Designing a minibinder against a PemK/MazF family toxin

The target is a type II toxin-antitoxin system PemK/MazF family toxin from Halosimplex.

Target sequence: MSEHLRCEVVTHPAIFQSYNRPYVIVSQSANPDYPDQQIALGISTTNAQDSIPISADDWEVGQLSKQSYIVPRYPTVLSATNINHTVGALSQQVVDEAVEALSETIGYS

Starting binder sequence: GKFSKKEIVDIMADLETEFADNGLDIEGYSEAEPGDDSKKYIKVLKKISKKHNVPEPDVMFLASISAIMQQMGLKSDDPKKSFKAFLKLIS

Folding the sequences together gives this model.
């Protein structure tokens, strides 16, 4: 399956690392010019600056085993071919909150 | 915002120049293999952090945005248009 939807949580290799980590997809629909690629934010177990805690109520489907945080400061491009598997999906509300936090950091909101 | 608009533009431009000087490009940033290549990217991030007096994680944030923009064909000669296009894709 080459298409993954916004709010899906997937595992994908971490930048500069050989291990997979979770990311939440934040791009709307697949860009037809770049159909293999999606934009995502990293998810961490560390409560870093500007990170958004994921509560149990934020999961529409699935879960992560440890208390986790969306990291708006960790945007990246994911390749659909490198996605290892789908963990679940988060609510639109918590994803929107994370995107707003990213936008405020840049200041082009 | 955390950055001035001039600061963002200057750091992103300097990242591309410094990557090129080390045989790298911003397009490969998110796909760099661990090892020699990733070490070169990290070395540039540290140099830019020191040069601009900006914390390394903030330089990494801007590098990531720049890489996304490059890989998704969003870069233009107007940084405001580039950021608007990026934010539209994720909003």
């Amino acid at each position: 399956m080459s298409e993954h939807l916004r709010c899906e949580v997937v595992t994908h290799p971490a930048i500069f690392q050989s291990y997979n980590r979770p990311y939440v997809i934040v791009s709307q629909s697949a860009n037809p010019d770049y159909p293999d690629q999606q934009i995502a934010l990293g998810i961490s177990t560390t409560n870093a600056q500007d990170s958004i805690p994921i509560s149990a109520d934020d999961w529409e489907v699935g879960q992560l085993s440890k208390q986790s945080y969306i990291v708006p400061r960790y945007p990246t491009v994911l390749s659909a071919t490198n996605i290892n598997h789908t963990v679940g999906a988060l609510s639109q509300q918590v994803v929107d909150e994370a995107v707003e936090a990213l936008s405020e950091t840049i200041g082009y909101s | 915002g955390k950055f001035s608009k001039k600061e963002i533009v200057d750091i992103m431009a300097d990242l591309e120049t410094e990557f090129a000087d080390n045989g790298l490009d911003i397009e490969g940033y998110s796909e760099a293999e661990p090892g020699d290549d990733s070490k070169k990217y990290i070395k540039v991030l540290k140099k830019i952090s020191k040069k601009h007096n900006v914390p390394e994680p903030d330089v990494m944030f801007l590098a990531s945005i720049s890489a996304i923009m490059q890989q998704m064909g969003l870069k233009s000669d107007d940084p405001k248009k580039s950021f608007k296009a990026f934010l539209k894709l994720i909003s």

All structures and outcomes here are computed predictions, and none has been tested in the laboratory.

Could P34F, I68N and F86I boost the binder's predicted affinity? Binder P34 rests on target F16, Q17 and S18, I68 covers target I39, P75, T76 and V77, and F86 meets target I39, L102 and I106.

Result: No, predicted binding falls sharply, and the variant has no reliable bound position. A polar asparagine and a smaller isoleucine may cover this largely nonpolar surface poorly, though the loop edit could also contribute.

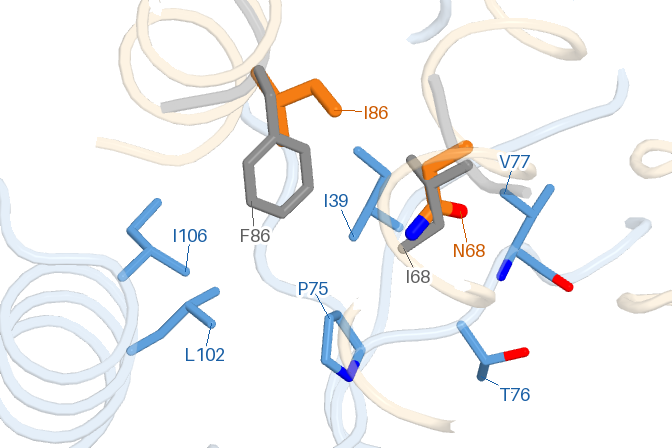
I68N and F86I near target I39, P75, V77, L102 and I106, with old side chains gray, new ones orange and target residues blue. These views use one predicted model apiece and draw its polar contacts as dashes; the text follows the consensus of the predictions, so the two can differ.

Would A32L, Y41F and D58R hurt the binder's modelled grip? Binder A32 and Y41 both touch target F16, while D58 forms a salt bridge with target R73.

Result: Yes, the modelled grip is far weaker. L32 and F41 still touch F16, and L32 adds a backbone hydrogen bond, but R58 finds no lasting partner. Replacing an attraction to R73 with a like charge is a plausible cause.

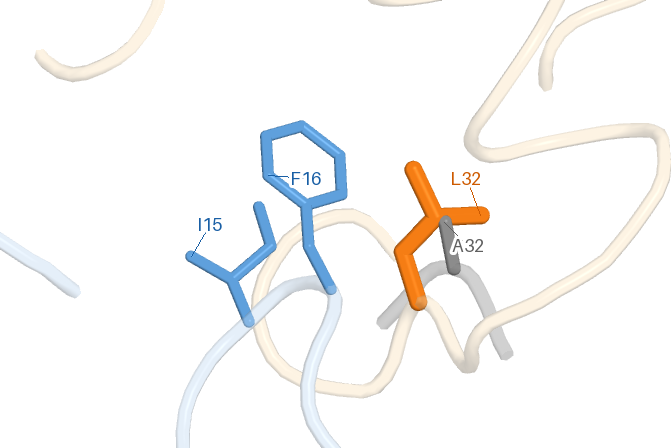
A32L beside target I15 and F16.

Can you tell whether F61W, I68V and L89F compromise predicted binding? Binder F61 lies among target R73, P75, L102, T105 and I106, and I68 covers target I39 and P75 through V77. L89 touches target I39 and shares a backbone hydrogen bond with target Q28.

Result: Yes, predicted binding is badly compromised. V68 keeps the same partners and F89 adds target S27 and N31. W61 hydrogen-bonds to the R73 backbone but loses P75 and L102, suggesting that its larger ring fits less well.

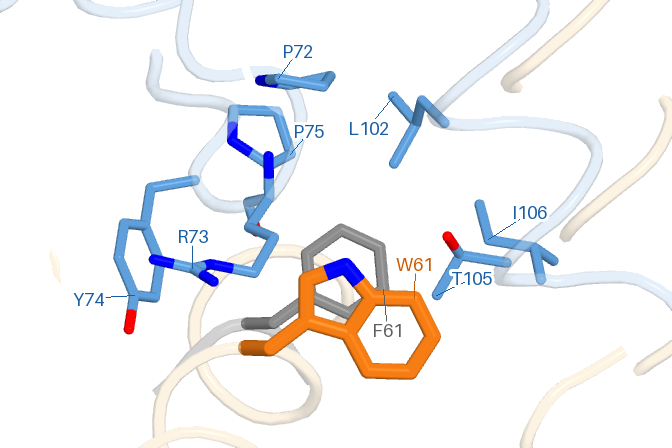
F61W among target R73, P75, L102, T105 and I106.

Could G1P, Q71N and L89I raise the expected affinity? Binder G1 only grazes target E104 through G107, Q71 leans on target V77, and L89 meets target I39 and the Q28 backbone.

Result: Yes, expected affinity rises, and this variant becomes the running best with all three edits. P1 settles against G107, and the shorter N71 hydrogen-bonds to target Q37 while retaining V77. These gains may outweigh I89's loss of I39.

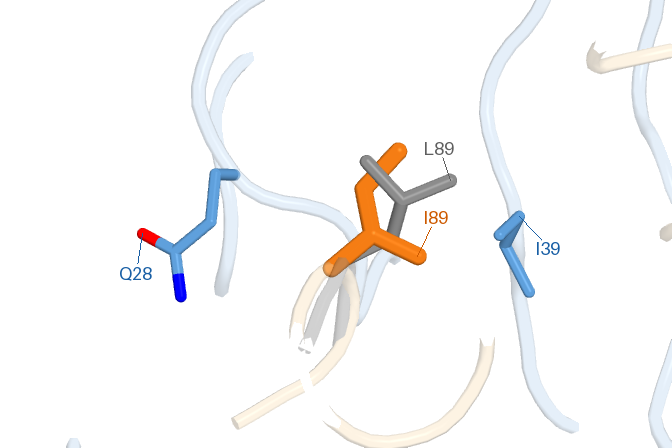
L89I near target Q28 and I39.

Would P1S, K5R, M72Q and I89M loosen the predicted hold? Binder P1 touches target G107, K5 lies along target Y108, M72 meets target Q37 and I39, and I89 bonds to target Q28 through its backbone.

Result: No, the predicted hold improves, and all four edits pass into the running best. R5 adds a hydrogen bond to the G107 backbone, Q72 hydrogen-bonds to target N31 and Q37, and M89 recovers I39, although S1 makes only faint contact. Glutamine probably suits its amide neighbours because both sides can donate and accept hydrogen bonds, but the credit cannot be assigned to one edit.

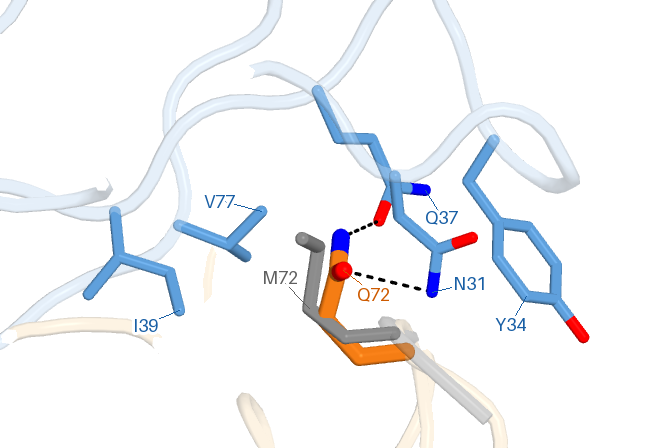
M72Q near target N31, Y34, Q37 and I39.

Do F3Y, F83M and L87K compromise computed binding? Binder F3 brushes target T105, F83 rests on target I106 and Y108, and L87 spans target S103, I106, Y108 and S109.

Result: Yes, computed binding is weaker. Y3 has no stable partner, while M83 keeps both. K87 hydrogen-bonds to the Y108 backbone but gives up S103, I106 and S109, so a charged side chain may be a poor substitute for leucine's broad coverage.

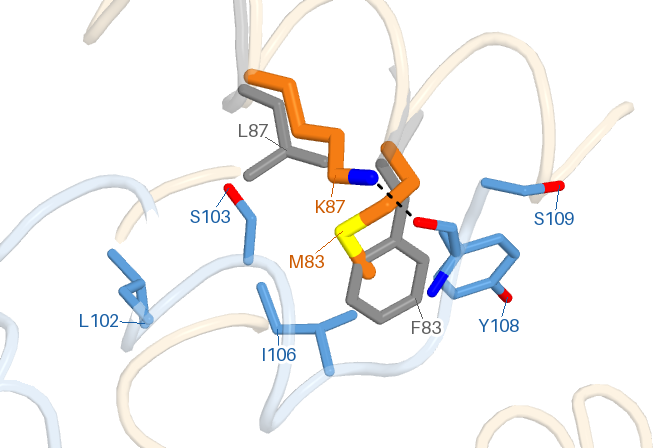
L87K and F83M near target S103, I106, Y108 and S109.

Could F3Y, A32T and P34Q strengthen predicted binding? Binder F3 skims target T105, while the loop residues A32 and P34 flank target F16, with P34 also reaching Q17 and S18.

Result: No, predicted binding drops steeply. Y3 and T32 have no consistent target contact, and Q34 just brushes Q17. The polar replacements probably leave the F16 ring less sheltered, and removing proline may also loosen the loop.

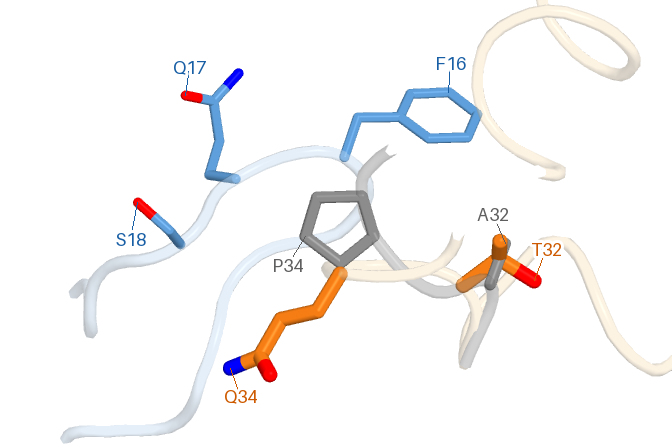
P34Q and A32T beside target F16, Q17 and S18.

Would I65V, I68L and K80M hurt the modelled grip? Binder I65 lightly touches target P75 and I106, I68 covers target I39 and P75 through V77, and K80 lies against target Y108.

Result: Yes, it is predicted to weaken greatly. V65 still grazes P75, L68 keeps its partners, and M80 stays on Y108 with an added backbone hydrogen bond. Binder I90 loses target L102, but these modest changes do not readily explain so large a fall.

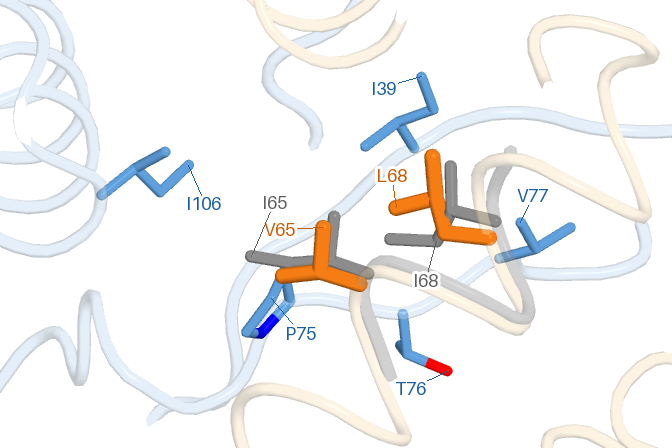
I68L and I65V near target I39, P75, T76, V77 and I106.

Can you tell whether R5K, F61A, S64K and F83L impair expected binding? Binder R5 engages target G107 and Y108, and F61 sits between target R73, P75, L102, T105 and I106. S64 touches target P75, and F83 meets target I106 and Y108.

Result: They do, and the expected loss is large. K5 loses the hydrogen bond, K64 adds target Y74, and L83 keeps only Y108. A61 reaches only R73, likely leaving a gap where the ring used to be.

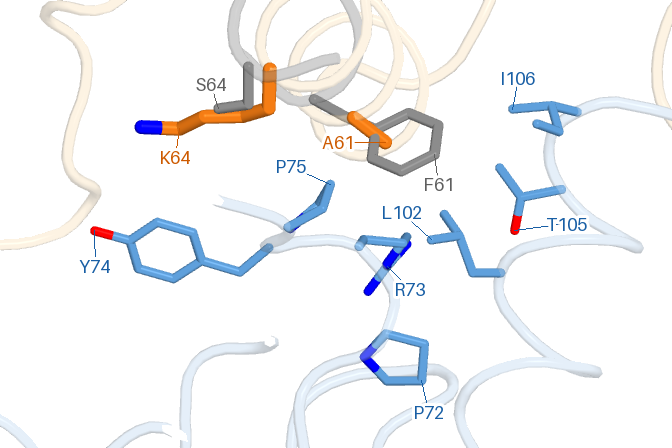
F61A and S64K near target R73, Y74, P75, L102, T105 and I106.

Could A32L, N71Q and K84F boost predicted affinity? Binder A32 touches target F16. In the running best, N71 only skirts target Y34, Q37 and V77, and K84 hardly reaches target Y108.

Result: No, predicted affinity is much lower. L32 adds a backbone hydrogen bond to F16, Q71 rests on V77, and F84 meets Y108 while binder K80 loses it. The contacts offer no clear explanation, although A32L has now appeared in two much weaker variants.

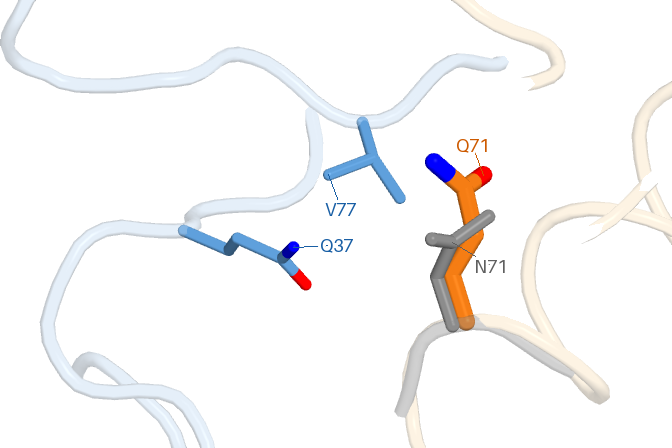
N71Q near target Q37 and V77.

Would S30P, P34L, Y41F and Q72L weaken the computed hold? Binder S30 grazes target I15, T76 and V77, P34 lies along target F16 through S18, Y41 touches target F16, and Q72 hydrogen-bonds to target N31 and Q37.

Result: Yes, the computed hold is far weaker. P30 skims V77, F41 keeps F16, and L34 trades Q17 and S18 for I15. L72 touches target Y34, Q37 and I39, but its side chain cannot hydrogen-bond. The lost bonds and the altered loop could both contribute.

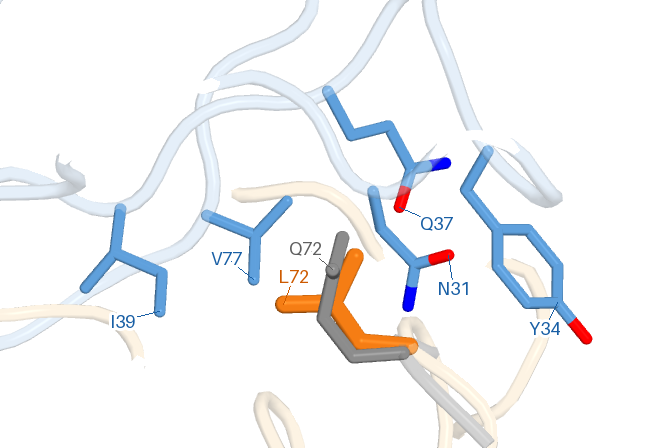
Q72L near target N31, Y34, Q37 and I39.

Do A32F, F61H and F83L compromise predicted binding? Binder A32 sits against target F16, F61 reaches target R73, P75, L102, T105 and I106, and F83 touches target I106 and Y108.

Result: Yes, predicted binding suffers heavily. F32 leaves F16 and merely brushes target A14, and L83 loses I106. H61 hydrogen-bonds to T105 and the R73 backbone but loses L102 and I106, suggesting that polar bonds do not replace nonpolar coverage here.

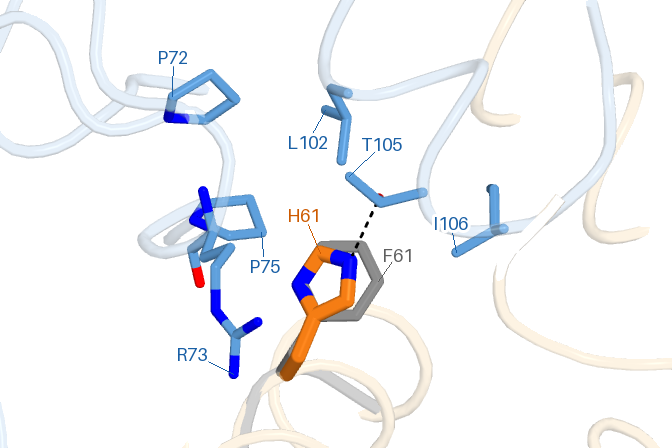
F61H among target R73, P75, L102, T105 and I106.

Could F61M, S64G, D77S and F83L improve the expected affinity? Binder F61 spans target R73, P75, L102, T105 and I106, S64 touches target P75, and F83 meets target I106 and Y108. Binder D77 has no regular target partner.

Result: No, expected affinity stays about level, and the running best is unchanged. G64 grazes P75, S77 remains unengaged, and L83 keeps only Y108. M61 retains every partner but I106, which binder I8 now touches. Flexible, nonpolar methionine seems able to stand in for the ring. F83L is tolerated here too, which points toward its companion edits in the earlier losses.

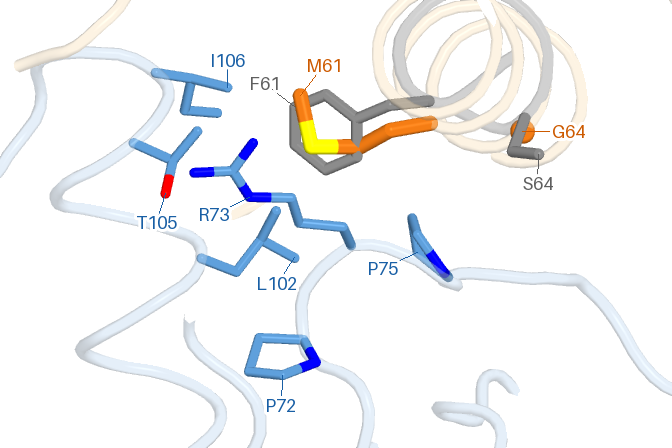
F61M and S64G near target R73, P75, L102, T105 and I106.

Would K2V, P34V, P57Y and I68K hurt the predicted grip? Binder K2 touches target T105, shares a backbone hydrogen bond with it and sits near the like-charged target R73. P34 lines target F16 through S18, P57 has no persistent contact, and I68 covers target I39 and P75 through V77.

Result: Yes, the predicted grip is much poorer, with no dependable bound arrangement. Burying lysine's charge against a largely nonpolar patch is a likely cost, though the other edits may share the blame.

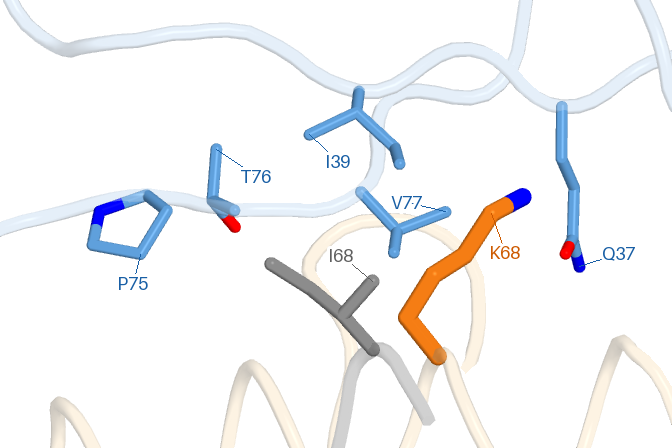
I68K near target I39, P75, T76 and V77.

Can you tell whether F83W, L87Q, I90W and S91N compromise modelled binding? Binder F83 meets target I106 and Y108, and L87 spans those plus S103 and S109. I90 nestles among target V26, I39, V99 and L102. The backbones of I90 and S91 hydrogen-bond to target R6 and Q28, respectively.

Result: Yes, modelled binding is severely compromised. W83 and W90 keep their nonpolar partners, but W90's backbone bond moves to Q28, and binder M89 and N91 lack their bonds to that residue. Q87 only grazes Y108. The bulky tryptophans may displace the binder's tail, compounding the loss of leucine's coverage.

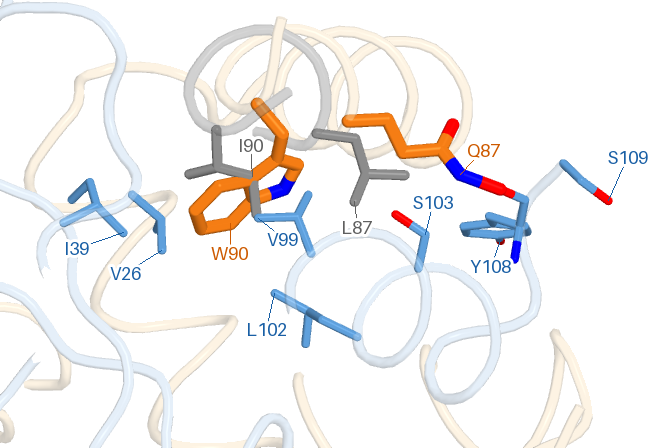
I90W and L87Q near target V26, I39, V99, L102, S103 and Y108.

Could Y29E, L45T, F86N and M89Y boost predicted affinity? Binder Y29 touches target I15 and F16, L45 also meets target F16, F86 rests on target L102, and M89 engages target I39 and the Q28 backbone.

Result: No, predicted affinity falls a long way, and the binder cannot be placed with confidence. Charged or polar replacements at 29, 45 and 86 probably strip cover from nonpolar target residues and may also unsettle the binder's fold.

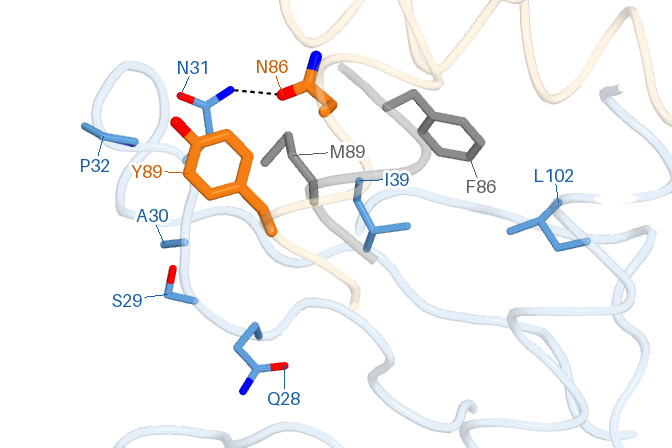
M89Y and F86N near target Q28, N31, I39 and L102.

The best design overall is the fifth variant, which differs from the start by G1S, K5R, Q71N, M72Q and L89M. It has a confidently modelled interface and is predicted to bind better than the starting design.

Final binder sequence: SKFSRKEIVDIMADLETEFADNGLDIEGYSEAEPGDDSKKYIKVLKKISKKHNVPEPDVMFLASISAIMQNQGLKSDDPKKSFKAFLKMIS

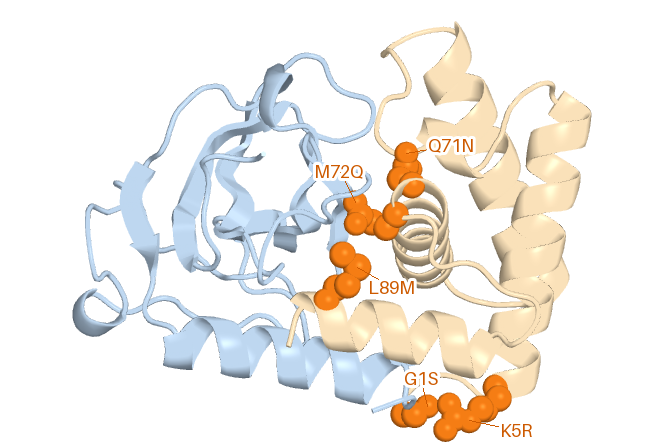
The final complex, with the target pale blue, the binder pale orange and side chains that differ from the start shown as orange spheres.

Because every variant combines edits, the lessons for single positions are inferences. The predictions favor a mostly nonpolar interface. Target F16 is enclosed by binder Y29, A32, P34, S38, Y41, I42 and L45, with small alanine at 32 and rigid proline at 34 preferred over the replacements tried. Binder 61 suits phenylalanine, or possibly methionine, against target P75 and L102. Isoleucine is favored at 68, over target I39 and P75 through V77, and at 90, beside target V26 and V99. Binder F86 covers target L102, while F83 and L87 cover target I106 and Y108.

Around these patches, the predictions favor well-matched polar partners: binder D58 for target R73, R5 for the target G107 backbone, and Q72 for target N31 and Q37, with the binder's tail free to make backbone hydrogen bonds to target R6 and Q28. They argue against charge reversal at binder 58, polar or charged side chains at 68, 86 and 87, tryptophan at 61 or 90, and trading nonpolar coverage for an extra hydrogen bond.